# Shaping a minibinder for an Alistipes toprim domain protein

The target is a toprim domain-containing protein from Alistipes, possibly a single domain of it. The binding site consists mostly of strands and loops bearing aromatic and positively charged side chains.

Target sequence: MQPLENPALLDYLMERGIGLDTAHVHCSEVHYRVADKFYFAVGFRNDAGGWDLRNRYFKGCTSKAPTTRRGDYPTCLVFEGFMNYLSYLTLKRNPTPPHNIAVLNSVTNLAKVVPFIASHEQVYAYLDNDEAGRKATTELKAACRNLSDQSVHYRPHNDLNDYLRSQRPVKEHRRSHGCKL

Starting minibinder, 75 residues: QRELELALEEVEEIFDMYEKGRDNGMRMYFIVYPNGSVKIFLYDGDKDLFELEFEDKDTARRVLRHYERFLRRRQ

Co-folded model of the target and the binder:
Amino acid sequence: MQPLENPALLDYLMERGIGLDTAHVHCSEVHYRVADKFYFAVGFRNDAGGWDLRNRYFKGCTSKAPTTRRGDYPTCLVFEGFMNYLSYLTLKRNPTPPHNIAVLNSVTNLAKVVPFIASHEQVYAYLDNDEAGRKATTELKAACRNLSDQSVHYRPHNDLNDYLRSQRPVKEHRRSHGCKL
Amino acid sequence: QRELELALEEVEEIFDMYEKGRDNGMRMYFIVYPNGSVKIFLYDGDKDLFELEFEDKDTARRVLRHYERFLRRRQ
């Protein structure tokens, strides 16, 4: 892994509205091998020591695990994927908020991280406004002492990244993949 | 468009990796969801997992066509 430098990845992040300073703090440029060729993506480290991966065309992982940031805080913020987490940090203009963090990376990781999340006095959930996200929020409500569902604040958008993109001024968007046929 | 071709090439390399490794414990799962997204799992038996998901419907359709061609090639 290396610092984010690839122009295609940086353009992708900027098109998603992500602050590059935030991305440089939390993500790496991951080069990985498939057969005899190397490929690259934005990488987000997970608790299994693997990577959650994202580029313009796919999301993926090299191991299935959540990402946790375990400080000494009574609050935990919960995100469905790392693009949602980066979107939150970009909106707040603070790459290191004073909260514990749980990024599911996939709703299928929820059970692995519920004990950590539920140990907090207050939980703020930033999950998607779709069937899987609502189901995960319902499960968290049942396990947590106090859960505040934040998804209402970015309706009618499906996720926090869609909301972030709607809040950015439309000036002249980069067209890194905007070739018209 | 060049980046899409690289992503589709990556998918083809995953199929090749599975083909070469299937007799040594390599397993592949290809999932098509009702919403049109597709997911590929590659598992080598040492608990390693490599997973890609394509949510964009046009991209997912292209990936599915590549998978269908892969299946036909194996007959």

All structures and outcomes here are computed, so every statement about binding rests on a prediction and none on a measurement.

Each candidate is made from the parent sequence, the best design so far, and compared with it. Target residues are always marked as such; all others belong to the binder.

## The first helix and the target's aromatic patch

What does E9P do in the first helix?

Prediction: The modelled interface deteriorates. E9 forms a salt bridge with target K37, whereas the proline candidate cannot be placed reliably. Proline removes both the charge and a backbone hydrogen-bond donor that helices use, and either loss could matter. E9 stays.

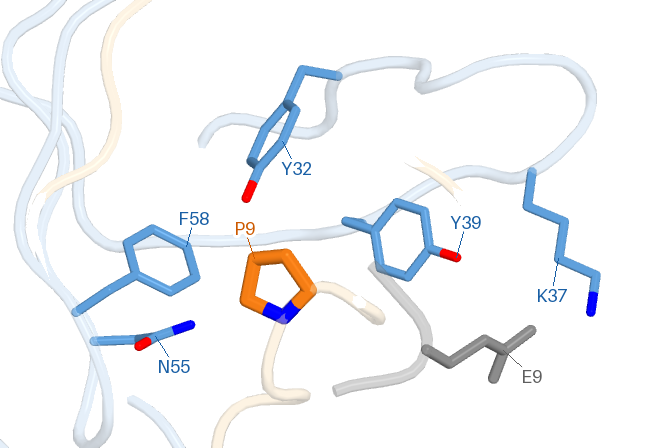
E9P is overlaid on the parent's pose near target K37 and Y39, with the old side chain gray, the new one orange and target residues blue. These views use one predicted model apiece and draw its polar contacts as dashes; the description keeps to bonds found in a majority of the models.

How does E10M+I14Y fare?

Prediction: The pair makes the modelled interface deteriorate and is dropped. E10 hydrogen-bonds to target Y32 and lies against target Y32, Y39 and F58, while I14 only grazes target V34. The candidate has no dependable pose, so lost polarity and added bulk both remain possible causes.

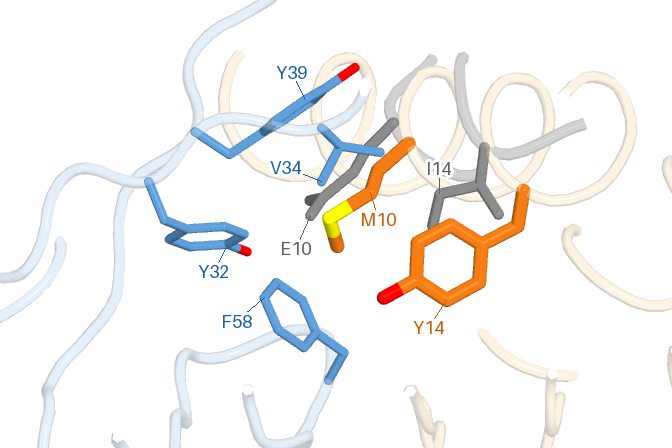
E10M+I14Y is shown with target Y32, V34, Y39 and F58.

What follows from A7L?

Prediction: The modelled interface deteriorates, and alanine stays. A7 rests against target Y57; with leucine, the binder's placement becomes uncertain. Leucine may reach too far for the space beside that ring.

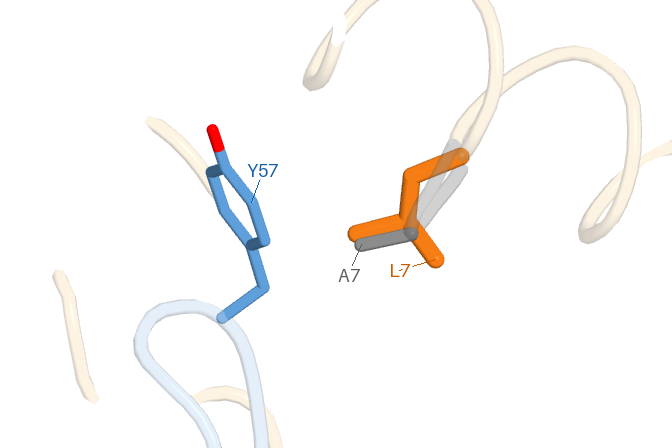
A7L is shown beside target Y57.

What about F54V, on the third strand?

Prediction: This candidate's modelled interface deteriorates. F54 sits against target Y57 and F58, and no convincing arrangement emerges with valine. A short side chain probably cannot cover those rings as phenylalanine does. The parent sequence is retained.

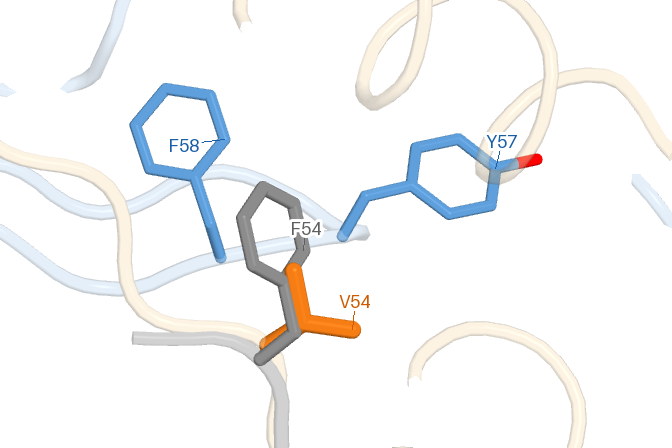
F54V is overlaid on the parent's pose beside target Y57 and F58.

## The binder's sheet and the neighbouring helix

What happens with F41E, on the second strand?

Prediction: The modelled interface improves greatly. F41 has no consistent contact with the target, but glutamate forms a salt bridge with target K64. Y43 also gains a hydrogen bond to that lysine, D48 gains one to its backbone, and E13 now touches target K37. The new charge plausibly organises a polar network around target K64. F41E enters the parent sequence.

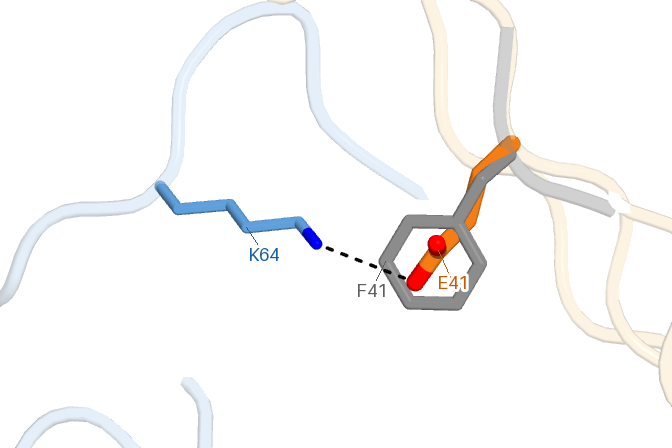
F41E is shown with target K64.

How does the design respond to E10I+E51D?

Prediction: Its modelled interface deteriorates sharply, and neither mutation is kept. In the parent, E10 hydrogen-bonds to target Y32, while E51 pairs backbone to backbone with target C61 and forms a salt bridge with target K64. Isoleucine's side chain cannot hydrogen-bond, and aspartate keeps the charge with less reach. Either could be responsible, but there is no trustworthy pose to inspect.

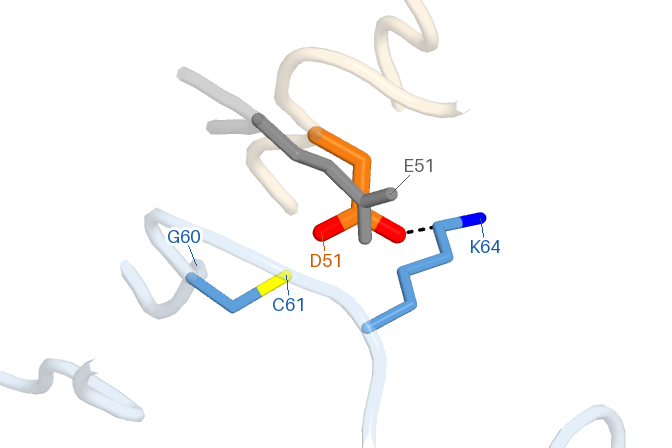
The E51D mutation is shown with target G60, C61 and K64.

What is the effect of F50L, on the third strand?

Prediction: The modelled interface improves by a wide margin. F50 touches target Y32 and V34, while leucine keeps only the contact with target Y32. The contacts alone do not explain the gain; a compact aliphatic side chain may fit more easily than a rigid ring. F50L is carried forward.

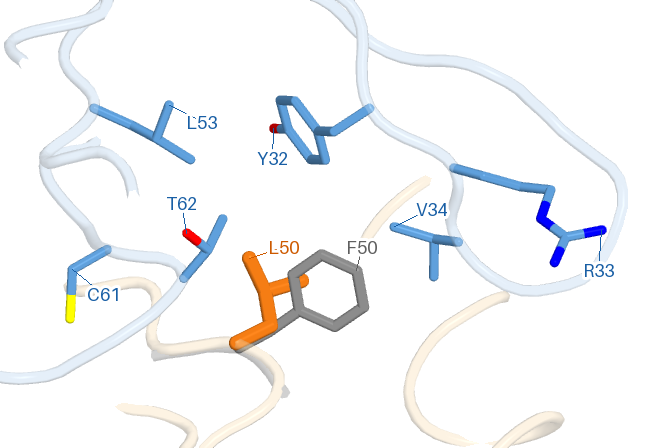
F50L is shown among target Y32, V34, L53 and C61.

Where does E10W+I14M lead?

Prediction: The modelled interface deteriorates severely. Tryptophan still lies against target Y32, Y39 and F58 but lacks E10's hydrogen bond, and M14 gives up a marginal contact with target V34. Although A7 reaches target F58, E13 loses its salt bridge to target K37 and its packing against target K37 and Y39. The large ring may displace the helix, though the two mutations cannot be separated. Both are discarded.

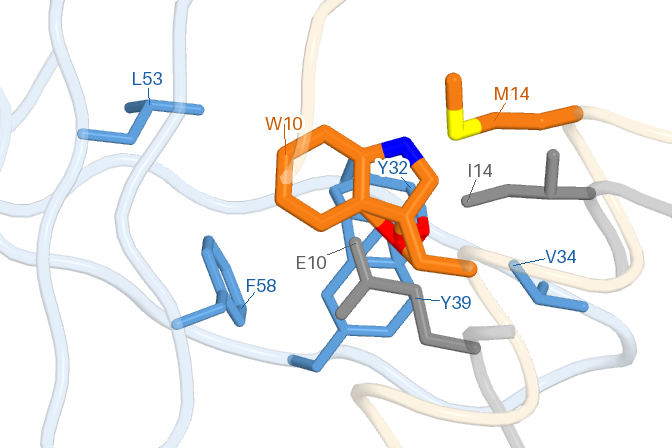
E10W+I14M is shown with target Y32, V34, Y39 and F58.

And E10M+E13A?

Prediction: Here the modelled interface deteriorates, leaving the parent sequence in place. Methionine keeps E10's aromatic neighbours without the hydrogen bond to target Y32. Alanine retains contact with target V34 but loses target Y39 and K37, salt bridge included. L50 also parts from target Y32. Hydrophobic contact seems not to make up for the lost polar interactions, though each mutation's share is unknown.

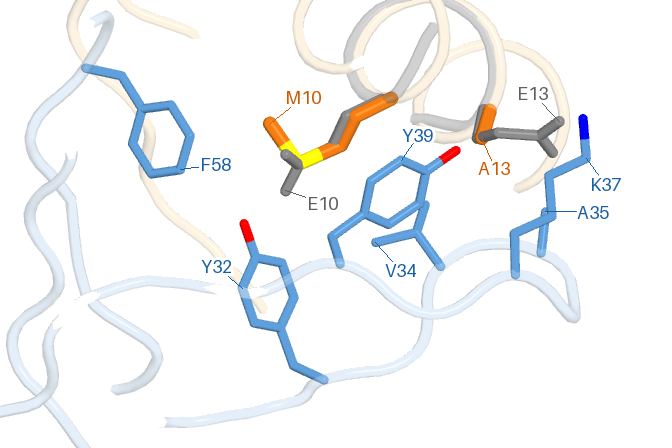
E10M+E13A is shown with target Y32, V34, K37 and Y39.

## Acidic positions and the third strand

What does D48L do on the third strand?

Prediction: The modelled interface is essentially unchanged. Both side chains touch target S63 and K64, but leucine drops the hydrogen bond to the backbone of target K64. Y43 loses its bond to that lysine too, and binder K39 brings a like charge close to it. Added hydrophobic contact may offset these costs. D48 remains.

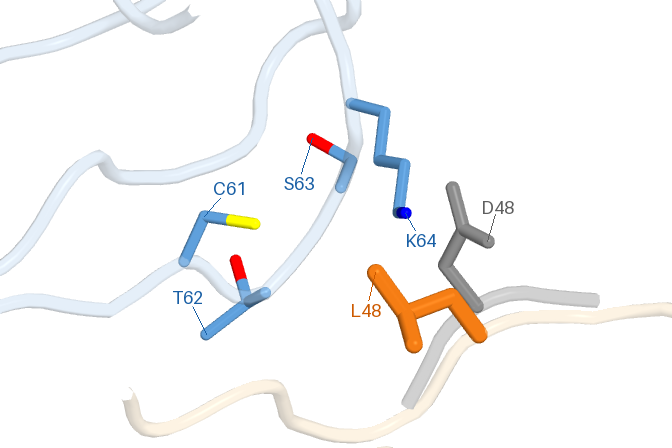
D48L is shown beside target S63 and K64.

How does E3I+E9Y compare with the parent sequence?

Prediction: The modelled interface deteriorates steeply. E3 forms a salt bridge with target R56 and touches target A8 and Y57; E9 pairs with target K37 and touches target Y39. The candidate finds no reliable placement. Removing both acids probably costs the helix its charge complementarity, and the pair is set aside.

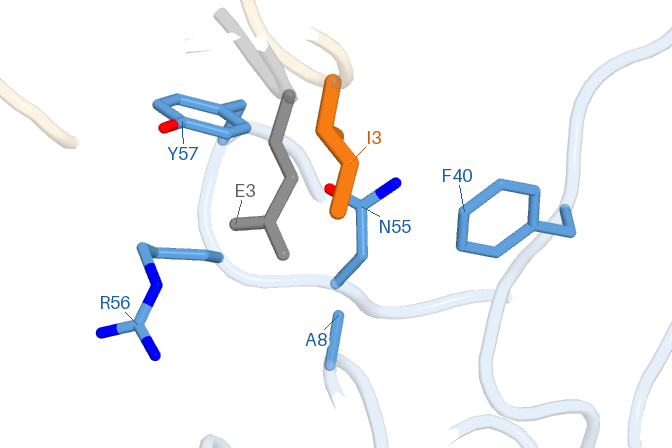
The E3I mutation is shown with target A8, R56 and Y57.

What comes of E51R?

Prediction: With arginine, the modelled interface deteriorates. The backbone hydrogen bond to target C61 survives, but the salt bridge to target K64 gives way to simple packing. E41 and Y43 lose their bonds to that lysine, and D48 leaves target S63. A positive charge here appears to unsettle the surrounding network, so E51 is retained.

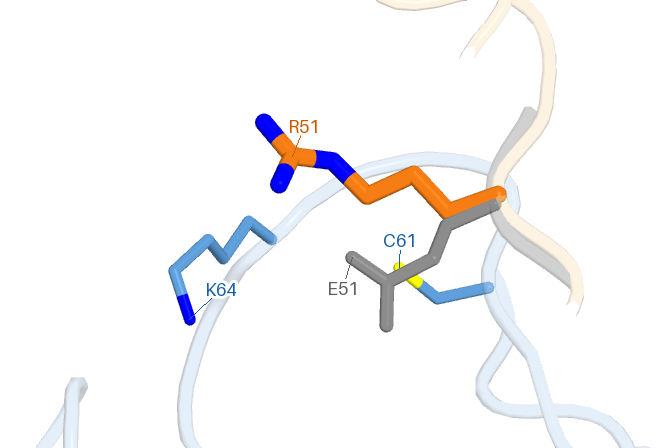
E51R is shown with target C61 and K64.

How does L50Y turn out?

Prediction: The modelled interface deteriorates greatly. Tyrosine exchanges leucine's contact with target Y32 for one with target V34 and a hydrogen bond to the backbone of target R33. A7 also gains target F58, and E10 gains target V34. These additions do not account for the result, but the earlier phenylalanine likewise suggests that a ring fits less well here. Leucine stays.

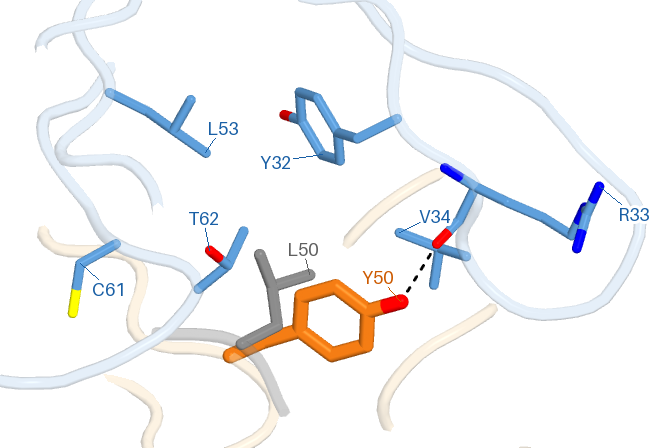
L50Y is shown with target Y32, R33 and V34.

## The first helix and the amino terminus

What results from E9D+E13A?

Prediction: The modelled interface improves. Aspartate preserves the salt bridge to target K37 and replaces packing against target Y39 with hydrogen bonding, including through backbone. A13 loses target K37 but still touches target V34 and Y39, while L6 gains contact with target F40. The shorter side chains may let the helix settle closer. Neither is tested alone, so the credit belongs to the pair, and both join the parent sequence.

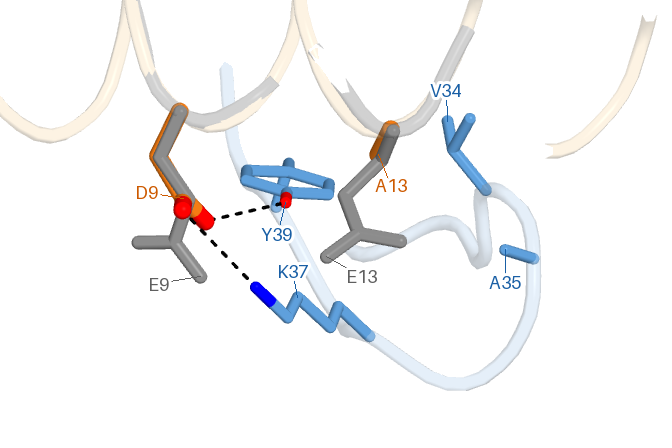
E9D+E13A is shown with target V34, A35, K37 and Y39.

What does A7V do?

Prediction: The modelled interface holds about level, and alanine is kept. Valine maintains the contact with target Y57 and adds target F58, while I14 meets target V34. The extra packing brings no evident benefit. Valine seems to fit where the longer leucine may not, although the two are tested on different parents.

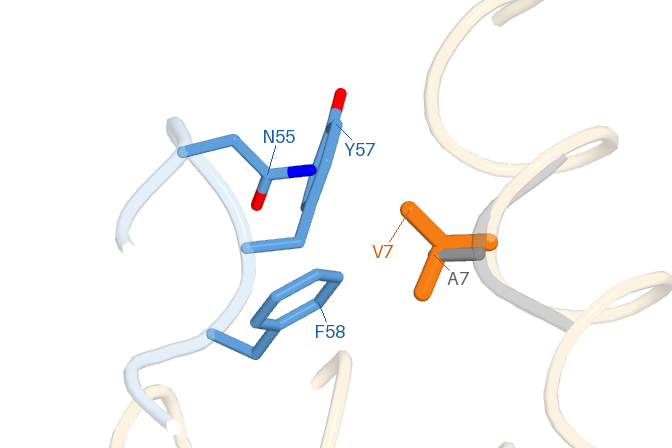
A7V is shown with target N55, Y57 and F58.

What is the outcome of Q1D?

Prediction: Little changes in the quality of the modelled interface. Q1 makes no lasting contact, whereas aspartate hydrogen-bonds to target Y57. A bond at a presumably mobile chain end may be worth little. The mutation is not adopted.

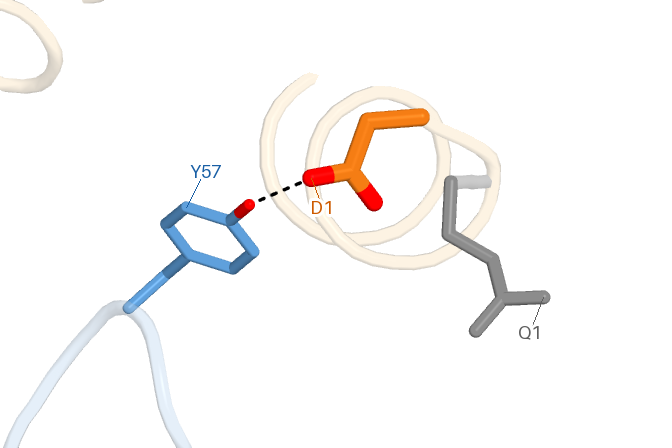
Q1D is shown beside target Y57.

## The whole interface

The best design carries E9D+E13A+F41E+F50L. Its interface is predicted with confidence and improves greatly on that of the starting design.

Final sequence: QRELELALDEVEAIFDMYEKGRDNGMRMYFIVYPNGSVKIELYDGDKDLLELEFEDKDTARRVLRHYERFLRRRQ

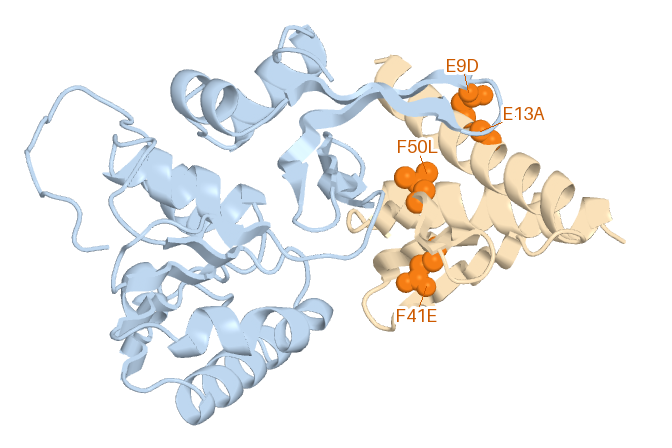
The final complex is shown with the target pale blue, the binder pale orange and the side chains that differ from the start as orange spheres.

Along the first helix, the predictions favor acids facing the target's basic residues: E3 at target R56 and D9 at target K37, the latter accompanied by a small A13. They also favor keeping E10, which combines packing against aromatic rings with a hydrogen bond to target Y32, although it is only ever replaced alongside another mutation.

On the sheet, the modelled E51 and E53 backbones pair with target C61 and K59, and nearby E55 forms a salt bridge with target K59. The predictions favor glutamates at positions 41 and 51 around target K64, a compact leucine at 50 against target Y32, and phenylalanine at 54 against target Y57 and F58.

They disfavor proline at 9, leucine at 7, aromatic rings at 50, valine at 54 and arginine at 51. Positions 1 and 48 tolerate the mutations tried, and an added contact does not by itself mean stronger predicted binding.